Shaping an antibody Fv against peptidyl-prolyl cis-trans isomerase C

This site on peptidyl-prolyl cis-trans isomerase C mixes hydrophobic side chains with lysines, glutamines and exposed loop backbone. A binder has to cover the greasy parts without stripping water from polar groups that it cannot pair. All structures and outcomes here are computed, not measured in a lab.

Target sequence: MAKTAAAMHILVKEEKLALDLLEQLKNGGDFEKLAKKHSTCPSGKKGGHLGEFKQGQMVPAFDKVVFSCPELEPTGPLHTQFGYHIIKVLYRK

Starting Fv: VH: QITLKESGPTLVKPTQTLTLTCTFSGFSLSNEDNFLSWIRQPPGKALEWLALITSTDENLNNPSLKSRLTVTKDTSKNQVVLTMTNMDPVDTATYYCARQEDLFNFDYWGQGTLVTVSS VL: DIQMTQSPSSLSTSVGDRVTITCRASQGIAQGVAWYQQKPGKAPKLLIYEDDKLQSGVASRFSGSGSGTDFTFTISSLQPEDVATYFCQQILGFWSTFGQGTKLEIK

Predicted complex (target, then binder):
């Protein structure tokens, strides 16, 4: 069976904003509120939730972070062809 | 005015390589906000996304077809080329190129080209 | 692959009727659902994006709604020109998955 994960993310176009948001999150900021305010991904209007997905269903760089980073800790910024991501893995199974 | 048009062979024999070109106008893939995808539709069946092409050199290919797909682009000619190896009758489909202004919505489509794979 | 299951697979109804088509994702929270109309021999046409936003130039009788894994597309009053196949689209992890389609006909 492929591994599965549930995660959230915030996608922004500029690295400077991604770094600022990550700092806010590490200082207790509300991930869902920041995603709704800043994320350019449609998932932002839903608090950044991506739901459950299997390993291999995301772009390779995103997938690697999701299946290696600490759960429940905001991680990033990750640069992809879509911009800069801040990722929070909720669980892996 | 944004347009896209697919061109290439309409009949391919099994095991041959398919090469299709998407020629577009009214936008540029040098612009980070523009994306283009190859999408196919077997007769009477659902659309299947094949590949995403961005302003970078990095392809994002459907994993189920990854080893068979190559996508290249020539931004100065506004062209994207899909190459698909080892064609099989199950690959018979209408092949579309489509633009995404934002990441998720295909707002402009080419008219499509039917590729039949048969001996 | 995440499956998008449309219901019904085909529908025959009368001009003026309200039409409802549903899409259910097999897992996950959809990042955004779009709805397309496709007439025979033509490319799909985008009608609804981000669950419930109407694409520019699309008639107001078309609408979308839903959340989580369940999404609904509605034509408030069916017109003769609405005969087509309708597809939902979900994006998960930056790649697209399409429903199998609902063929809509007039009785």
């Amino acid at each position: 069976m492929a591994k599965t994960a549930a995660a959230m993310h915030i996608l922004v176009k500029e690295e400077k904003l991604a770094l600022d948001l990550l700092e806010q999150l590490k200082n207790g900021g509300d991930f869902e509120k920041l995603a709704k305010k800043h994320s350019t991904c449609p998932s932002g209007k839903k608090g950044g939730h991506l739901g459950e997905f299997k390993q291999g269903q995301m772009v390779p760089a995103f997938d690697k972070v999701v299946f290696s980073c600490p759960e429940l800790e905001p991680t990033g910024p990750l640069h992809t062809q879509f911009g800069y991501h801040i990722i929070k893995v909720l669980y892996r199974k | 005015q944004i347009t896209l048009k697919e061109s290439g062979p309409t009949l391919v024999k099994p095991t041959q390589t398919l090469t299709l070109t998407c020629t577009f106008s009214g936008f540029s893939l040098s612009n980070e906000d523009n994306f283009l995808s190859w999408i196919r539709q077997p007769p009477g069946k659902a659309l299947e996304w094949l590949a995403l092409i961005t302003s970078t050199d990095e392809n994002l290919n459907n994993p189920s077809l990854k080893s068979r797909l190559t996508v290249t682009k020539d931004t100065s000619k506004n062209q994207v080329v899909l190459t698909m190896t080892n064609m099989d009758p199950v690959d018979t489909a209408t092949y579309y190129c489509a633009r995404q202004e934002d990441l998720f919505n295909f707002d402009y489509w080419g008219q499509g080209t039917l590729v039949t794979v048969s001996s | 692959d995440i499956q998008m299951t449309q219901s019904p697979s085909s529908l025959s109804t009368s001009v003026g009727d309200r039409v409802t088509i549903t899409c259910r994702a097999s897992q996950g929270i959809a990042q955004g659902v779009a709805w397309y109309q496709q007439k025979p021999g033509k490319a799909p046409k985008l009608l609804i994006y981000e669950d419930d936003k109407l694409q520019s130039g699309v008639a107001s009788r078309f609408s979308g709604s839903g959340s989580g894994t369940d999404f609904t597309f509605t034509i408030s009053s069916l017109q003769p020109e609405d005969v087509a196949t309708y597809f939902c689209q979900q994006i998960l992890g930056f790649w697209s998955t399409f429903g199998q389609g609902t063929k809509l006909e007039i009785k």

Binder residues carry H: for heavy or L: for light, and target residues have no prefix. Numbering runs sequentially along each chain, without an antibody scheme. Each variant is built on and compared with the template, the best design so far.

The first variant changes E to P at position H:32 and W to R at position L:95. The glutamate only grazes K13, and the tryptophan rests on Q57. The pair ranks better and becomes the template. The proline makes no lasting contact, the arginine hydrogen bonds to the Q57 backbone, and H:E58 now meets Q81. A donor may suit this exposed loop, though proline could also help by stiffening CDR-H1.

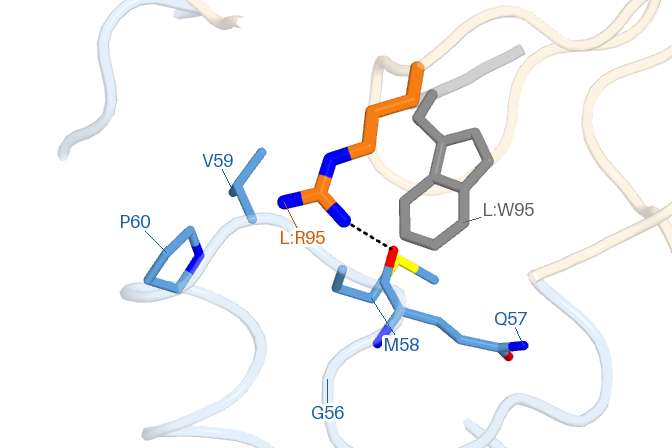
W to R at position L:95, with the old side chain gray, the new one orange and target G56 to P60 blue. The close-ups each come from a single predicted structure, whose polar contacts are dashed; the description keeps to bonds found in a majority of the models.

Next come T to Y at position H:54, which lies against Q81, and Q to S at position L:27, which hydrogen bonds to Q57. Computed binding goes down sharply. Tyrosine adds a hydrogen bond to Q81, but H:E58 loses that residue and the serine has no steady partner, probably because it is too short.

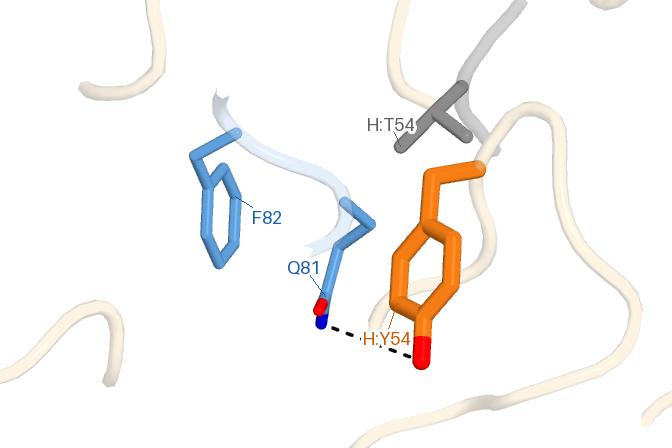
T to Y at position H:54, beside target Q81 and F82.

Two glycines gain side chains: G to R at position L:28, which brushes E52, and G to I at position L:93, which brushes Q57, M58 and V59. This variant ranks worse. Arginine still hardly reaches E52, while isoleucine settles against target L50 and M58. The contacts do not explain the loss, although either loop may need glycine's backbone freedom.

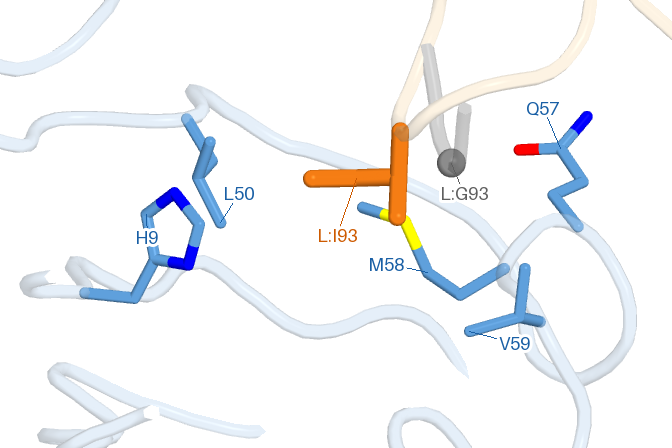
G to I at position L:93, near target L50, Q57, M58 and V59.

T to K at position H:54 is paired with E to D at position L:50. The threonine touches Q81, and the glutamate forms a salt bridge with K45. The combination is expected to reduce affinity greatly. No reliable bound arrangement emerges, so neither the added charge nor the shorter acid can be singled out.

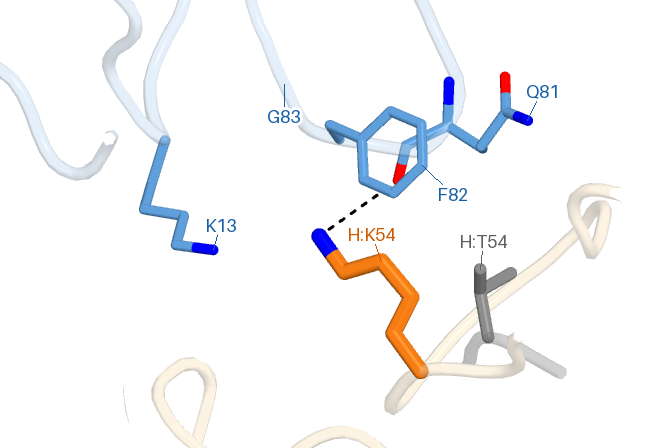
T to K at position H:54, with target K13, Q81 and F82.

The same K45 partner changes from E to I at position L:50, alongside E to S at position H:58, which leans on Q81. Computed binding goes up, and both mutations are carried forward. Serine keeps the Q81 contact, and isoleucine lies against K45 without the salt bridge, while L:R95 lets go of the Q57 backbone. Lysine has a long hydrocarbon stem, and covering it may be worth more here than pairing its charge.

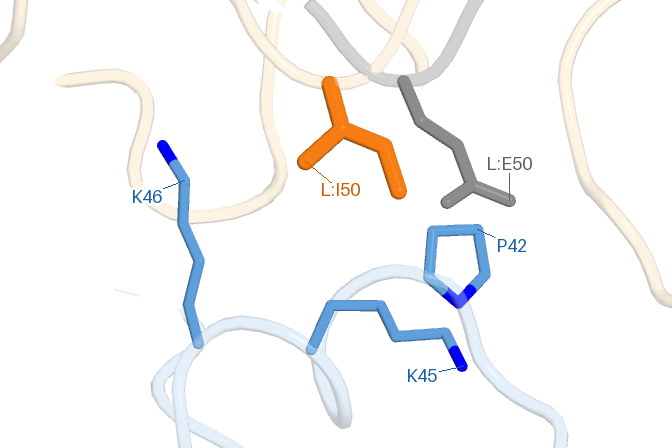
E to I at position L:50, beside target P42, K45 and K46.

Another variant combines Q to F at position L:31, which contacts target L50, with R to W at position L:95, currently hydrogen bonded to the M58 backbone. It ranks far worse. Phenylalanine spreads over target C41, S43 and L50, and tryptophan over M58 and V59. However, the arginine's hydrogen bond disappears, as do the H:D33 salt bridge to K13 and some CDR-H2 contacts with Q81 and F82. The added bulk may shift the Fv at the expense of polar pairings.

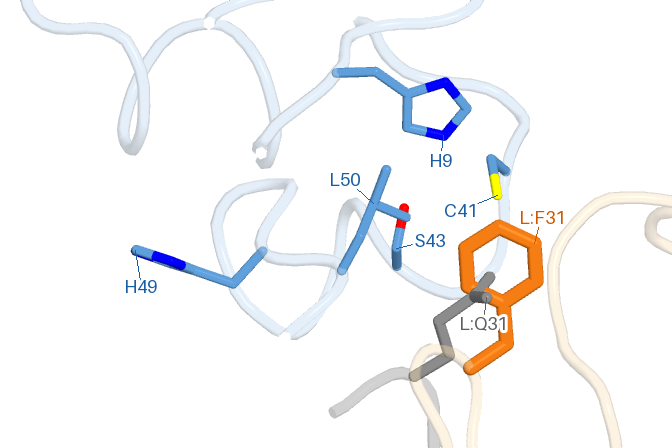
Q to F at position L:31, near target C41, S43 and L50.

L to Y at position H:103 comes with Q to I at position L:27. The leucine sits against F82, and the glutamine hydrogen bonds to Q57 and the E52 backbone. Computed binding falls steeply. Tyrosine contacts P42 instead of F82, and isoleucine, whose side chain cannot hydrogen bond, merely skims Q57. Either loss could account for the result.

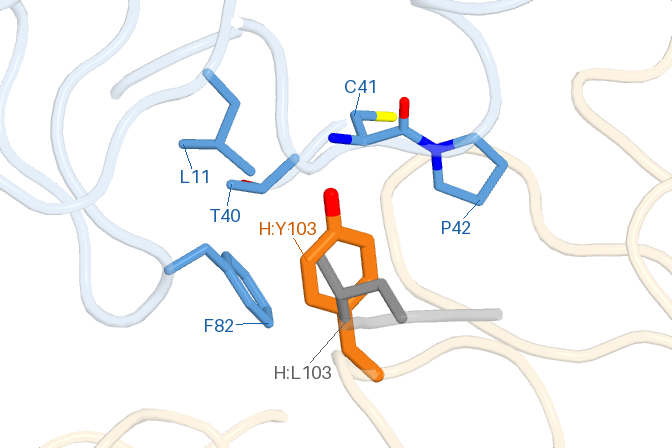
L to Y at position H:103, with target C41, P42 and F82.

Now take T to V at position H:56, which touches Q81, and F to V at position L:94, whose ring nestles among target C41, F82 and H85. A large reduction in affinity is expected, and the Fv cannot be placed with confidence. Valine probably fills too little of the ring's space, though the threonine hydroxyl is gone too.

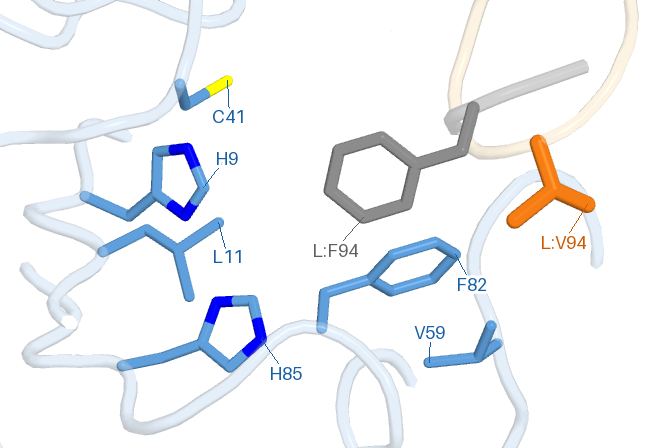
F to V at position L:94, among target C41, V59, F82 and H85.

T to Y at position H:56 alters the same Q81 contact, while D to W at position H:102 replaces a salt bridge partner of K13. The result ranks much worse, with no dependable binding geometry. Crowding by the large rings and loss of the charge pair are both plausible causes.

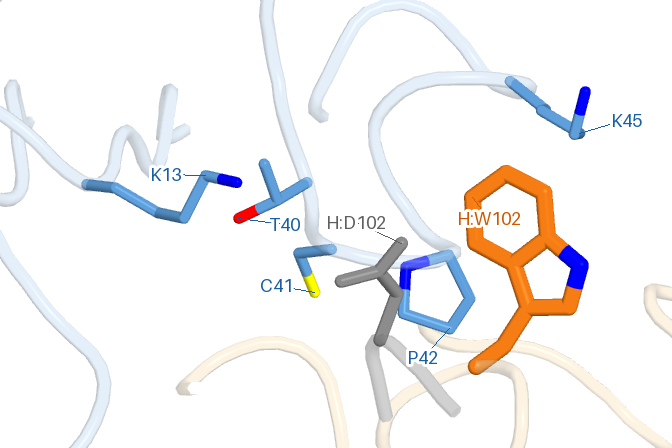
D to W at position H:102, near target K13, T40 and P42.

F to L at position H:35 and F to M at position L:94 replace rings that both touch F82, the latter also meeting C41 and H85. Computed binding drops a long way, and the complex is left uncertain. Both replacements are hydrophobic, which suggests that size or aromatic shape matters in at least one place.

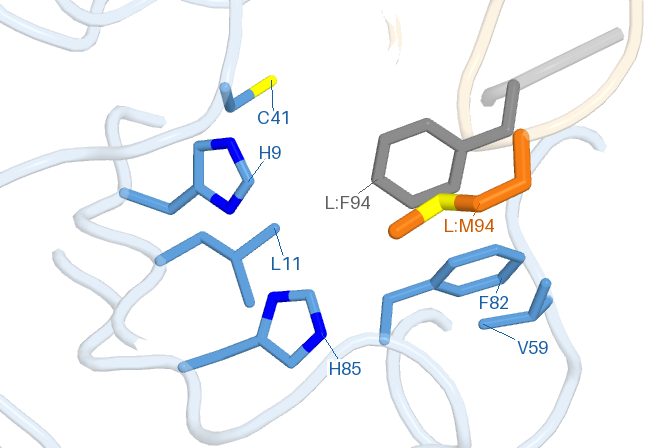
F to M at position L:94, with target C41, F82 and H85.

F to G at position H:104, which covers P42, is tested with L to I at position L:92, which lies along Q57 and M58. This is expected to reduce affinity substantially. Glycine scarcely reaches P42, isoleucine only brushes Q57, and L:Q27 loses its hydrogen bond to Q57. Removing the ring and moving the leucine's branch point both appear to loosen the fit.

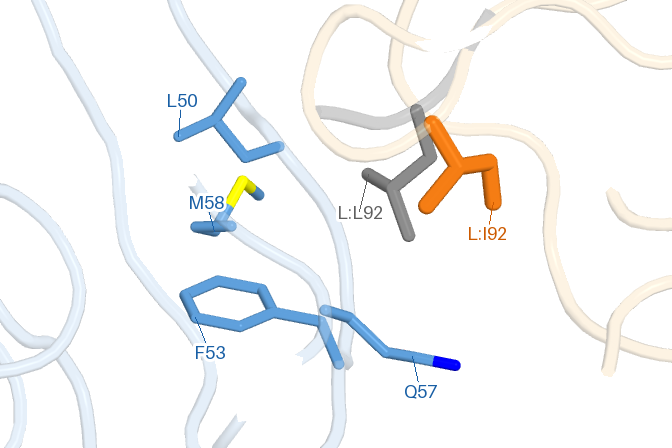
L to I at position L:92, beside target F53, Q57 and M58.

F to M at position H:104 joins F to L at position L:94, exchanging the ring on P42 and the ring among C41, F82 and H85. The variant ranks far worse and has no trustworthy placement. Since even glycine at H:104 allows a defined complex, suspicion falls more on L:94.

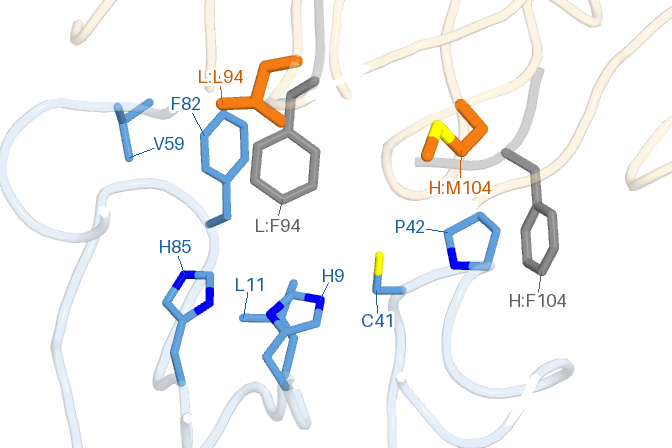
F to L at position L:94 and F to M at position H:104, with target C41, P42, F82 and H85.

T to S at position H:54, now touching both Q81 and F82, accompanies F to P at position L:94, the ring beside C41, F82 and H85. Computed binding goes down heavily, and the new contacts cannot be assigned. Proline removes the aromatic surface and may distort CDR-L3, while serine gives up a methyl group.

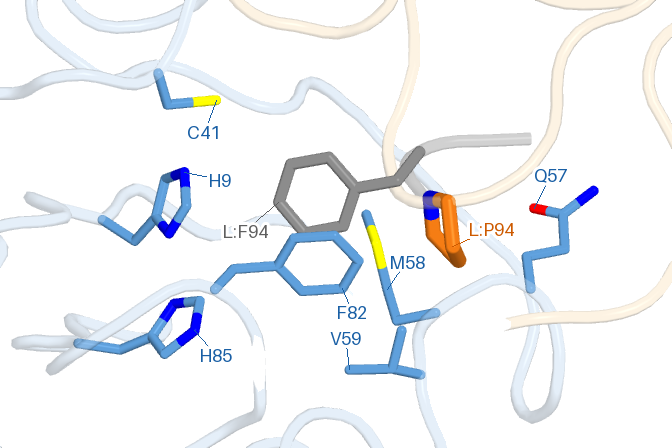
F to P at position L:94, overlaid on the template's pose near target C41, F82 and H85.

D to S at position H:33 replaces an acid paired with K13, and S to E at position H:58 restores the starting residue against Q81. Together they are expected to enhance affinity, and this variant becomes the template. Serine hydrogen bonds to K13, and glutamate stays on Q81. With H:D102 already pairing that lysine, a neutral partner may suffice and cost less to desolvate, but the two mutations are not separated.

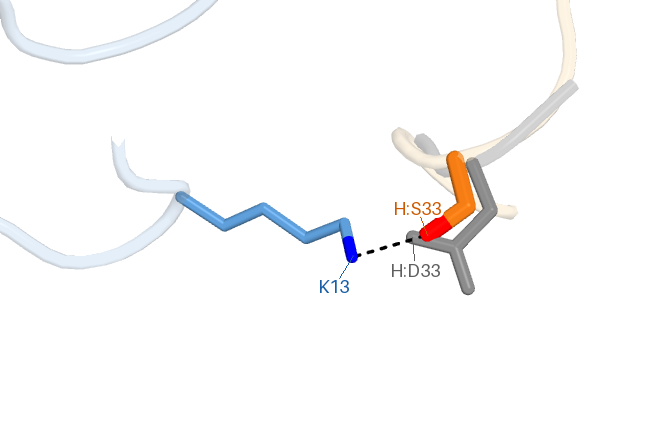
D to S at position H:33, beside target K13.

L to R at position H:60, which rests on V59, is combined with K to G at position L:53, which only just reaches K45. The pair ranks far worse, without a convincing bound structure. Placing a charge against valine is a likely cost, though glycine could also loosen CDR-L2.

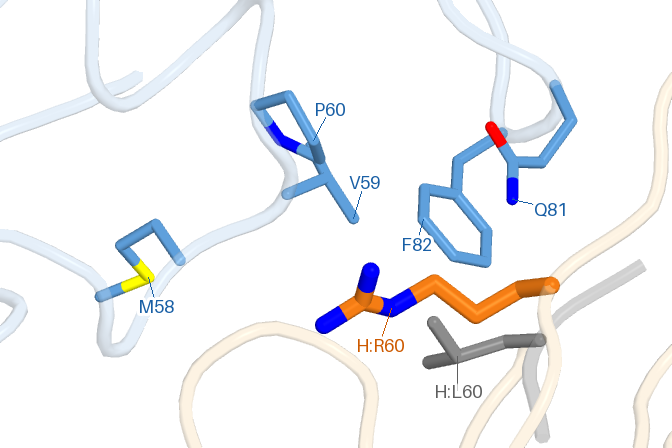
L to R at position H:60, near target V59, Q81 and F82.

T to D at position H:56 changes a neighbor of Q81, and R to W at position L:95 replaces the arginine now bonded to the G56 backbone. Computed binding goes down. Aspartate still touches Q81, but H:T54 and H:E58 stop packing there, while backbone hydrogen bonds to Q81 appear. Tryptophan only grazes Q57, so the arginine's lost hydrogen bond is a reasonable explanation.

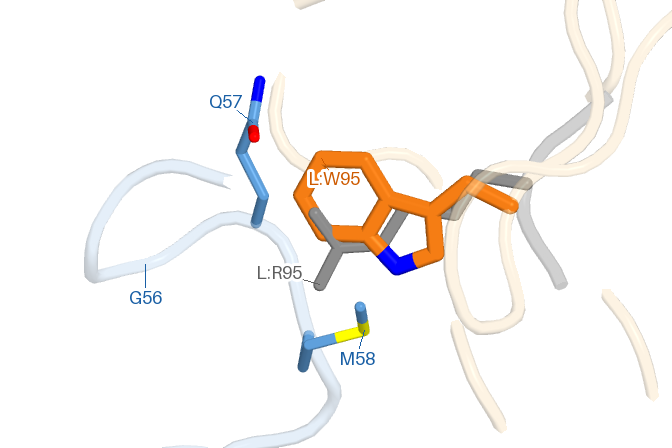
R to W at position L:95, with target G56, Q57 and M58.

The best design overall carries H:P32, H:S33, L:I50 and L:R95, with H:58 back at glutamate. It ranks far better than the start, and its interface is predicted with confidence.

Final Fv: VH: QITLKESGPTLVKPTQTLTLTCTFSGFSLSNPSNFLSWIRQPPGKALEWLALITSTDENLNNPSLKSRLTVTKDTSKNQVVLTMTNMDPVDTATYYCARQEDLFNFDYWGQGTLVTVSS VL: DIQMTQSPSSLSTSVGDRVTITCRASQGIAQGVAWYQQKPGKAPKLLIYIDDKLQSGVASRFSGSGSGTDFTFTISSLQPEDVATYFCQQILGFRSTFGQGTKLEIK

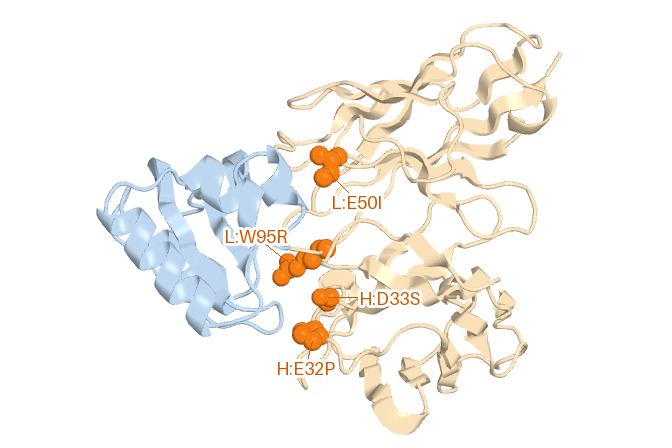
The whole final complex, with the target pale blue, the binder pale orange and side chains that differ from the start as orange spheres.

Because mutations come in pairs, preferences at single positions remain inferences. The predictions most consistently favor phenylalanine at L:94 against C41 and F82, with H:F35, H:L52 and H:L103 also surrounding F82. They favor well-fitted hydrophobic side chains nearby: H:F104 and L:I50 on P42 and K45, H:L60 on V59, and L:L92 on Q57 and M58.

Around that core, the predictions favor polar partners: L:Q27 for E52 and Q57, L:R95 for the backbone from G56 to M58, H:S33 and H:D102 for K13, and compact threonines at H:54 and H:56 beside Q81. They argue against shrinking the core aromatics, putting a charge on V59, or trading these hydrogen bonding residues for bulky hydrophobic ones, even when the swap adds contacts.